The target is a bacterial DUF427 domain-containing protein: MVMTFVNEGVSVEAELLEDRAPRTCRTVWNLLPLEGEVVHAVYSGSEVVYKFPKMVSIPPENVTSRTLPGDVAYFSIQGGESYFYPKSLAEICWFYDRDARPSSPEGPVQVSVFARIVGDATEFYKVCRRIRREGYKTIRFSRA

The starting design is a 63-residue minibinder: MTLEVKLRAARYAADIVAEGATALIYHIERGDKELFELNKKHFIENAKFLIKRANEVLEHLEQ

Structure prediction before any mutation:
Amino acid sequence: MVMTFVNEGVSVEAELLEDRAPRTCRTVWNLLPLEGEVVHAVYSGSEVVYKFPKMVSIPPENVTSRTLPGDVAYFSIQGGESYFYPKSLAEICWFYDRDARPSSPEGPVQVSVFARIVGDATEFYKVCRRIRREGYKTIRFSRA
Amino acid sequence: MTLEVKLRAARYAADIVAEGATALIYHIERGDKELFELNKKHFIENAKFLIKRANEVLEHLEQ
């Protein structure tokens, strides 16, 4: 799977973890290409979030609340489960530095790790860091 | 809903709006119209959400 910051022209490859998260990988792969807005997380440290424009429901797979740099994950929550999330949402999120931990205002959350960023991600992670100052950017997920 | 939870929800919304304002200022200074419009759309939605959360806190504090 290729992840591209459309306006910056910076790309990275993410290897799908088909053995550990087969349903998540299949569902996301079948939705490719995806293109849309991303924003930096507020509480999770070095995390970038792509919100699905329409709810995508996938059962938890390969879950963790302690991600590693390069992890690409799926998260969802049903609206009303928390005061902080009045509407249902689903996300692809990725973690790009050691300080990152998937979190809500109420504490750590579990995410389904389904891919891992591979190769030289230096320029891709520089763009991720700039989101905190530059705001929303456009990501494209495509088949490699 | 406790005052603490309402305050945490309002703070969360305020942090999002503050970052949105930073991004809009950045794009004004650089003259990047496309990224300004993208961030403006989100700022409007997030600012409306902050107003709602702030009103919930005020309602509690002014009883």

The site consists largely of target loops. At one end, target Y83 and F84 meet binder M1, V5, R8 and A9, at or just before the start of helix 1. From helix 2, binder R53 and E56 hydrogen-bond to Y83, and F49 rests on target P86. Binder Y12 lies against target Y43 and P105. At the other end, target E37 and the stretch from R132 to Y136 face binder E19, Y26 and H27 of helix 1 and L38, N39, K41 and H42 of helix 2.

All structures and shifts in binding described here are computed, not measured.

## Step 1: L38M

Variant L38M is predicted to be affinity-enhancing. In helix 2, methionine lies against the same target residues as leucine, E37 and Y136, while neighbouring binder N39 loses its packing against target G135 and Y136. The flexible, unbranched chain may fit this surface more easily, although the contacts alone do not explain the gain. The variant becomes the working design.

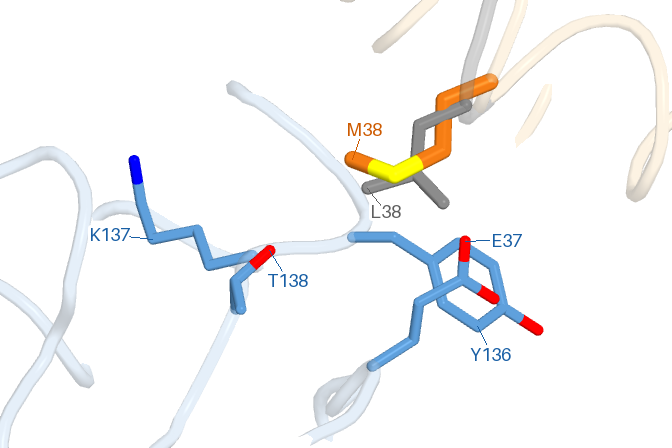
L38M is shown beside target E37, Y136, K137 and T138, with the old side chain in gray, the new one in orange and target residues in blue. Only one of the repeated predictions is pictured each time, with dashes for its possible hydrogen bonds; the text counts only contacts that most of the models share.

## Step 2: V5K, H27Y, H42R

For V5K, H27Y and H42R together, predicted binding to the target is far lower. In the working design, V5 contacts the rings of target Y83 and F84, H27 hydrogen-bonds to the target backbone at E134, and H42 hydrogen-bonds to target E37 while packing against it and Y136. The variant cannot be placed reliably on the target. A charge beside the rings or extra bulk at either histidine site could be responsible, and none of the changes is kept.

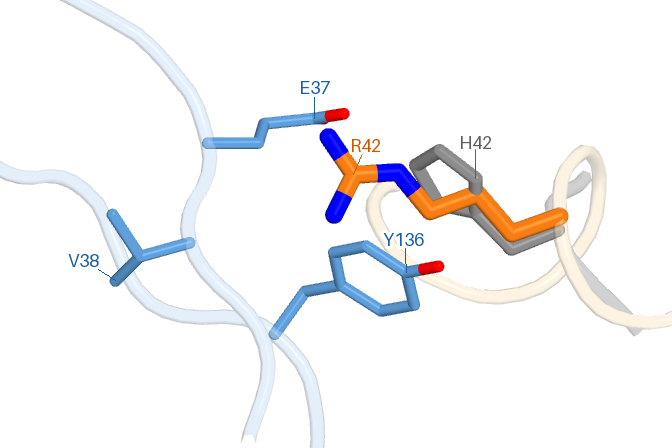
H42R is shown near target E37, V38 and Y136, with the variant laid onto the earlier design's pose.

## Step 3: K41D, R53Q

After K41D and R53Q, the binder is predicted to hold the target much more loosely than the working design does. Both lie in helix 2. K41 has no stable partner at this stage, whereas R53 lies against target Y83 and hydrogen-bonds to both its side chain and its backbone. The shorter glutamine probably cannot do all of this, but the variant's binding geometry is uncertain, and aspartate near target E37 might also hurt. Both changes are dropped.

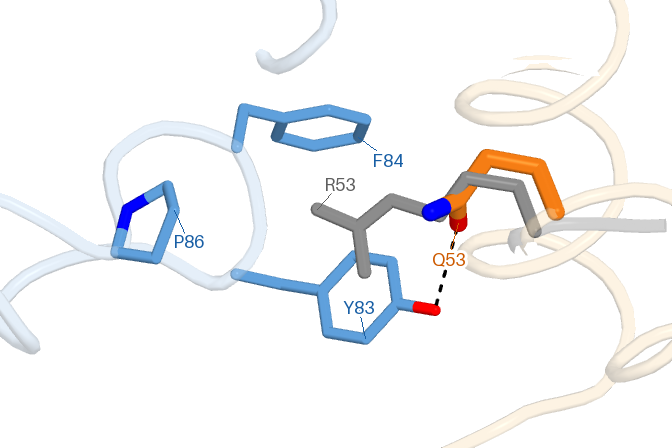
R53Q is shown with target Y83, F84 and P86.

## Step 4: R8V, Y26S

With R8V and Y26S, the modelled hold on the target loosens. Valine keeps the contact that R8 makes with target F84. Further along helix 1, Y26 covers target R133 and E134 and hydrogen-bonds to E134, but serine only grazes R133. Binder A23 and H27 gain packing against E134, and binder R30 forms a salt bridge with it, apparently without compensating. Loss of the tyrosine is the likelier cause, and neither change is kept.

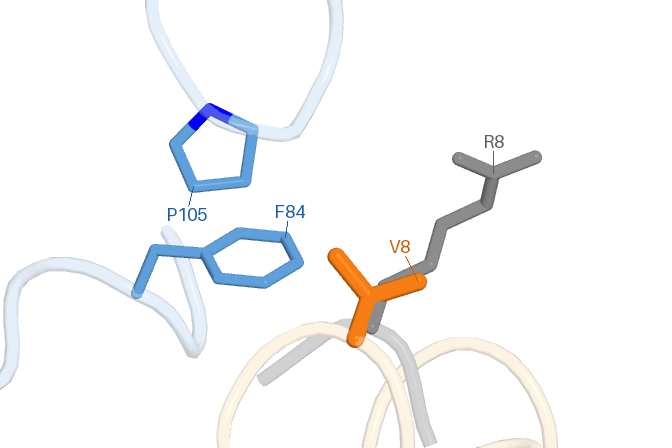
R8V is shown with target F84 and P105.

## Step 5: I16D, N46L

For the I16D and N46L variant, computed affinity declines sharply. I16 in helix 1 only brushes target V42, and N46 in helix 2 only brushes target Y136, yet the variant yields no dependable model of the complex. One change puts a charge at a nonpolar position and the other removes a polar amide, so either might disturb the interface or the binder's own fold. The working design stands.

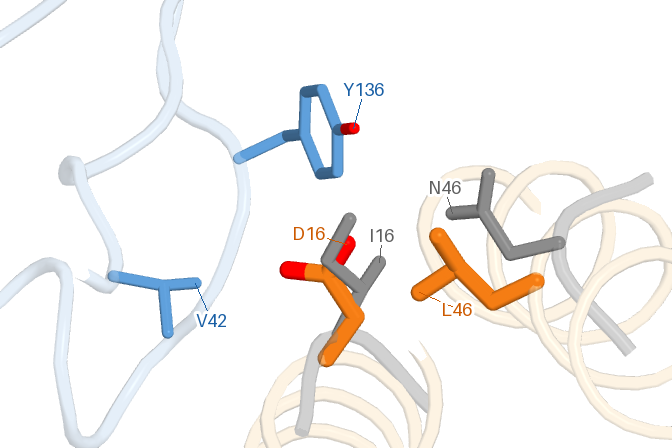
I16D and N46L are shown with target V42 and Y136.

## Step 6: I16V

I16V is expected to leave the complex with the target essentially unchanged. Valine is one carbon smaller but still branched and nonpolar, and it makes the same glancing contact with target V42. The extra carbon seems to contribute little, and the change is not adopted at this step.

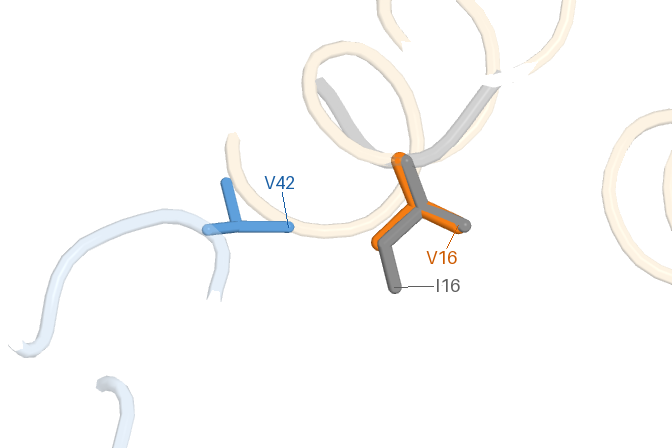
I16V is shown with target V42.

## Step 7: N46T

Variant N46T is predicted to be strongly affinity-lowering. The marginal contact of N46 with target Y136 does not explain so large an effect, and the threonine variant has no trustworthy bound structure to inspect. Threonine branches close to the backbone and may suit helix 2 poorly, or the asparagine amide may support the local structure. N46 stays.

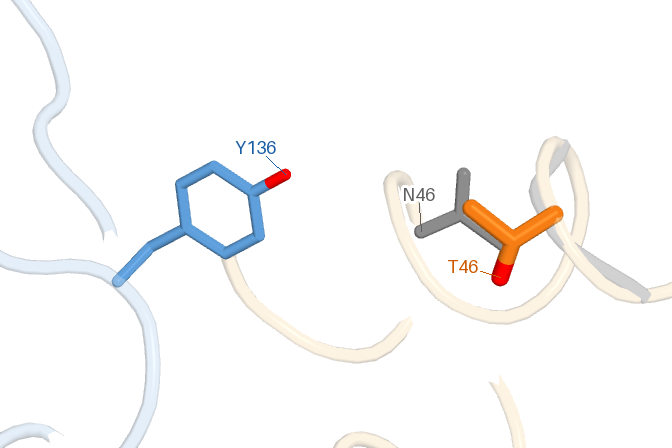
N46T is shown with target Y136.

## Step 8: M1P, I16V, T22N

For M1P, I16V and T22N together, predicted binding is higher. Proline takes over methionine's packing against target Y83, and V16 still skims target V42. In helix 1, T22 lightly touches target R133 and R132, while asparagine reaches only R133. Elsewhere, binder K6, H27 and N39 gain packing against target Y83, E134 and G135 respectively, and binder D15 loses its packing against V42.

Gains at both ends of the site suggest that the binder sits a little differently. I16V is neutral alone, which points toward the other changes without separating them. All three are carried forward.

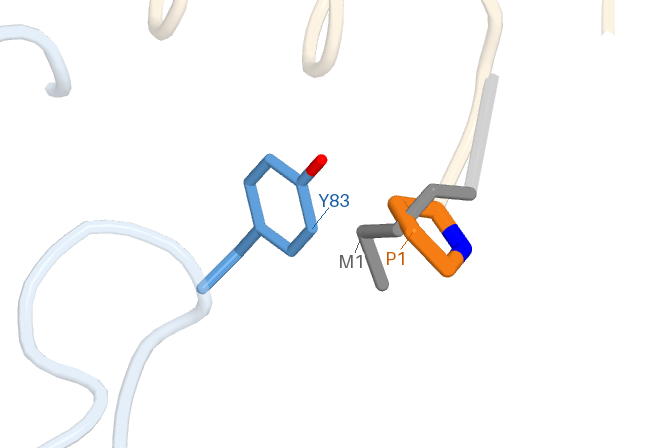
M1P is shown with target Y83.

## Step 9: N39H, F49Y

After N39H and F49Y, both in helix 2, the binder is expected to hold the target more loosely than the working design does. Histidine keeps asparagine's contact with target G135 and its hydrogen bond to the Y136 backbone, and adds one to the E134 backbone, but no longer packs against Y136. Tyrosine gives up F49's contact with target P86 and just reaches F84. Binder D15 also loses a hydrogen bond to target Y43, and binder H27 its packing against E134. These losses seem to outweigh the added bond, and both changes are dropped.

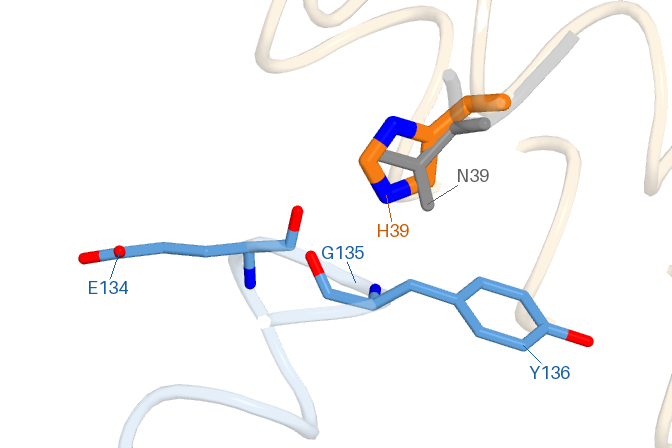
N39H is shown with target E134, G135 and Y136.

## Step 10: D15M

With D15M, the predicted hold on the target is about unchanged. Aspartate in helix 1 hydrogen-bonds to target Y43, whereas methionine lies against target V42 and Y43. A polar contact appears to be traded for nonpolar packing of similar value. The working design keeps D15.

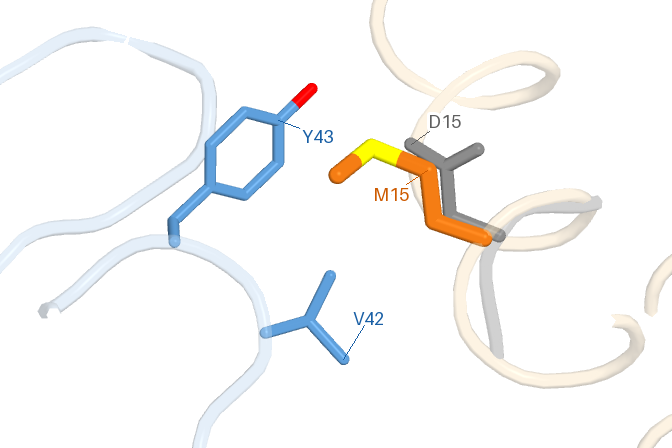
D15M is shown with target V42 and Y43.

## Step 11: D15E, M38K, N39I

For the D15E, M38K and N39I variant, modelled affinity declines steeply. Glutamate exchanges the hydrogen bond to target Y43 for contact with V42. Lysine loses methionine's packing against target E37 and Y136 and forms no lasting salt bridge with E37. Isoleucine, whose side chain cannot hydrogen-bond to the Y136 backbone, only grazes target E134 to Y136. Binder F49 also comes off target P86. The losses around Y136 are a plausible cause, though no change is isolated, and none is kept.

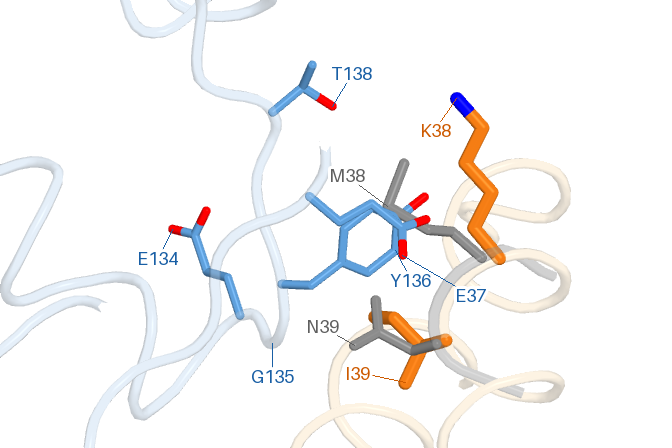
N39I and M38K are shown with target E37, E134, G135, Y136 and T138.

## Step 12: N39I, E56Y

N39I with E56Y is expected to weaken the complex greatly. The changes replace two hydrogen-bonding side chains in helix 2: N39, directed at the backbone of target Y136, and E56, directed at target Y83. No convincing bound arrangement emerges, so damage at either end of the site remains an inference. Both changes are discarded.

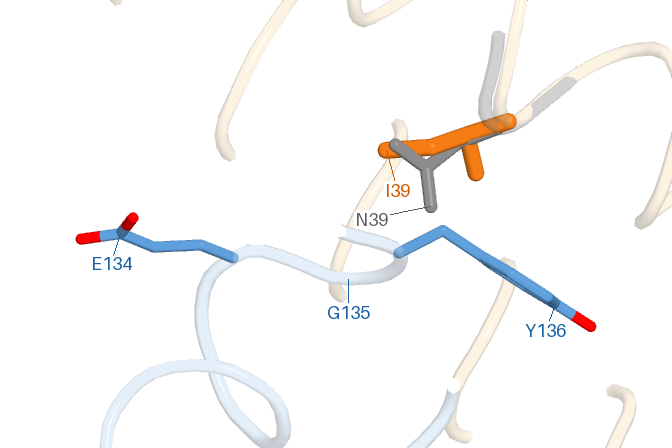
N39I is shown with target E134, G135 and Y136.

## Step 13: A23Y, N39W

The variant carrying A23Y and N39W is predicted to be strongly affinity-lowering. A23 in helix 1 sits just within reach of target R133 to G135, and N39 fits against G135 and Y136. Two large rings facing this short stretch may crowd it, and tryptophan may not preserve the backbone hydrogen bond. The variant's position on the target is too uncertain to confirm this, and the working design stands.

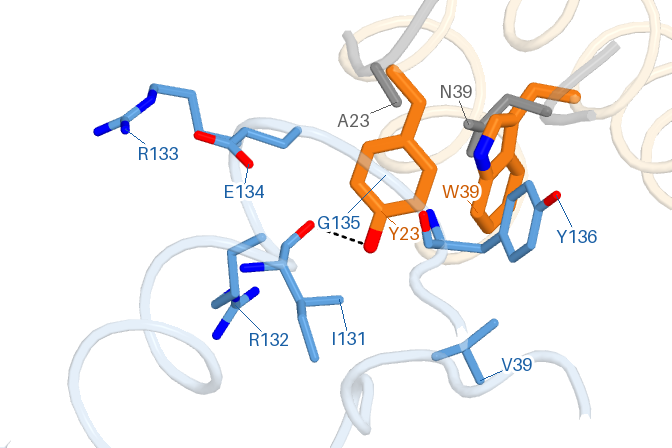
A23Y and N39W are shown with target V39 and I131 through Y136.

## Step 14: P1M, H42R

For P1M with H42R, computed binding is far lower. Methionine contacts target Y83 as proline does. Arginine forms a salt bridge with target E37 and still meets Y136, but lacks histidine's packing against E37, while binder M38 gains contact with target K137. These contacts do not readily explain the size of the drop. H42R also appears in step 2, which suggests that the compact ring fits better than a long charged chain, although the return to M1 may contribute. Neither change is kept.

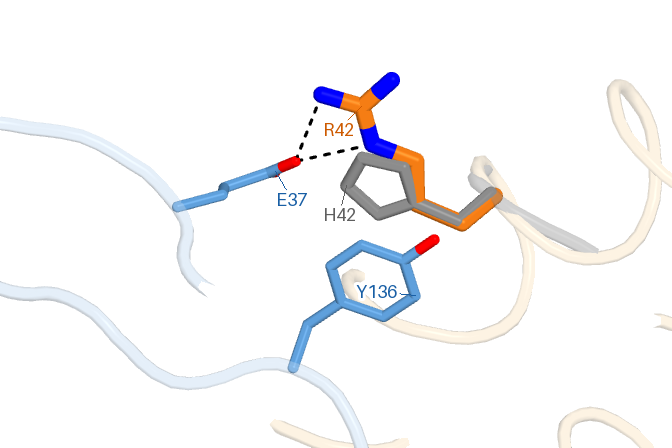
H42R is shown with target E37 and Y136.

## Step 15: D15E, H42Q, F49M

After D15E, H42Q and F49M, the modelled binder holds the target more loosely than the working design does. Glutamate again swaps the bond to target Y43 for contact with V42. Glutamine keeps histidine's hydrogen bond to target E37 and its contact with Y136, but not its packing against E37. Methionine finds no stable partner where F49 rests on target P86, although binder E56 gains packing against target Y83. Losing either ring may reduce the fit, and all three changes are dropped.

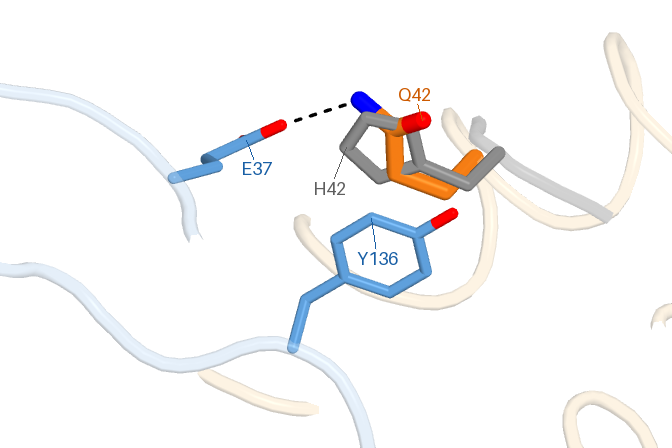
H42Q is shown with target E37 and Y136.

## Step 16: V5M, Y12L

With V5M and Y12L, both in helix 1, the predicted hold on the target tightens. Methionine keeps valine's contact with target Y83 but not F84. Leucine keeps tyrosine's contacts with target V42 and Y43 but not P105, and binder D15 loses its hydrogen bond to Y43. The contacts therefore do not account for the gain, though the new aliphatic chains may match these nonpolar surfaces more closely. Both changes enter the working design.

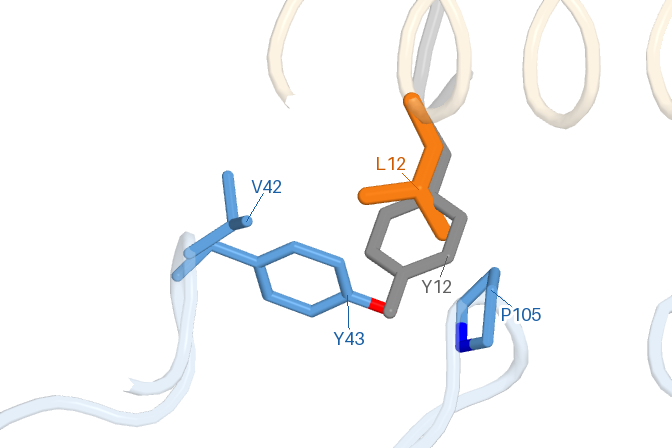
Y12L is shown with target V42, Y43 and P105.

## Step 17: E19A, L35G

For the E19A and L35G variant, predicted affinity improves. By this stage, E19 in helix 1 only brushes target V42, and L35 in helix 2 only brushes target N7. Neither replacement makes a persistent contact. Binder L12 shifts from target V42 to P105, binder D15 picks up V42, and binder H27 loses its packing against target E134. Trimming peripheral side chains may let the binder settle differently, but the cause is unclear. Both changes are kept.

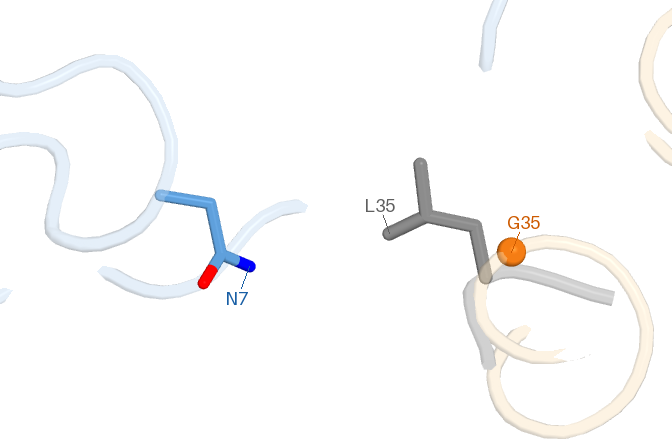
L35G is shown with target N7.

## The resulting design

The best design overall is the one from step 17: PTLEMKLRAARLAADVVAAGANALIYHIERGDKEGFEMNKKHFIENAKFLIKRANEVLEHLEQ

It carries M1P, V5M, Y12L, I16V, E19A, T22N, L35G and L38M. Its predicted binding is far better than that of the starting design, and its interface is modelled with confidence.

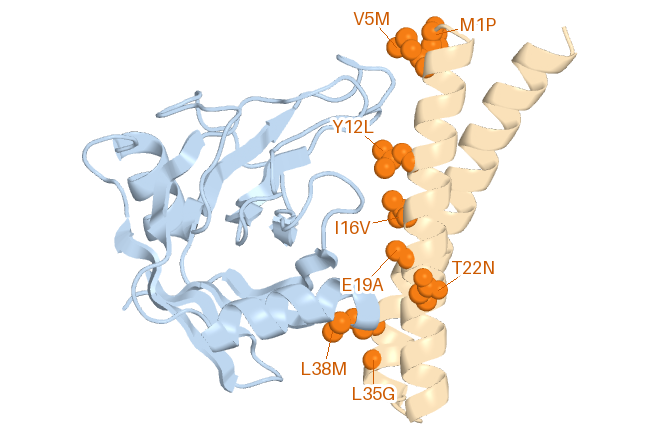
The whole final complex is shown with the target in pale blue, the binder in pale orange and the side chains that differ from the start as orange spheres.

## What the predictions favor

Around target Y83 and F84, the predictions favor nonpolar packing from binder P1, M5 and A9, supported by the chains of K6 and R8. Binder R53 and E56 supply hydrogen bonds to Y83, and phenylalanine at binder position 49 covers target P86. Near target V42, Y43 and P105, leucine serves at binder position 12, while position 15 accepts aspartate or methionine and position 16 isoleucine or valine.

Around target E37 and R133 to K137, the favored binder has an aromatic Y26, a flexible nonpolar M38 and compact hydrogen-bonding side chains: H27 and N39 for the target backbone, and H42 for E37, which also pairs with binder K41. Small residues are accommodated at binder positions 19 and 35.

The predictions disfavor threonine in place of binder N46, despite that residue's slight contact. On evidence from combined changes only, they also argue against putting a charge at binder positions 5, 16 or 38, adding bulk at 23, shrinking Y26, or replacing N39, H42, F49, R53 or E56, even when the substitute offers a new hydrogen bond or salt bridge.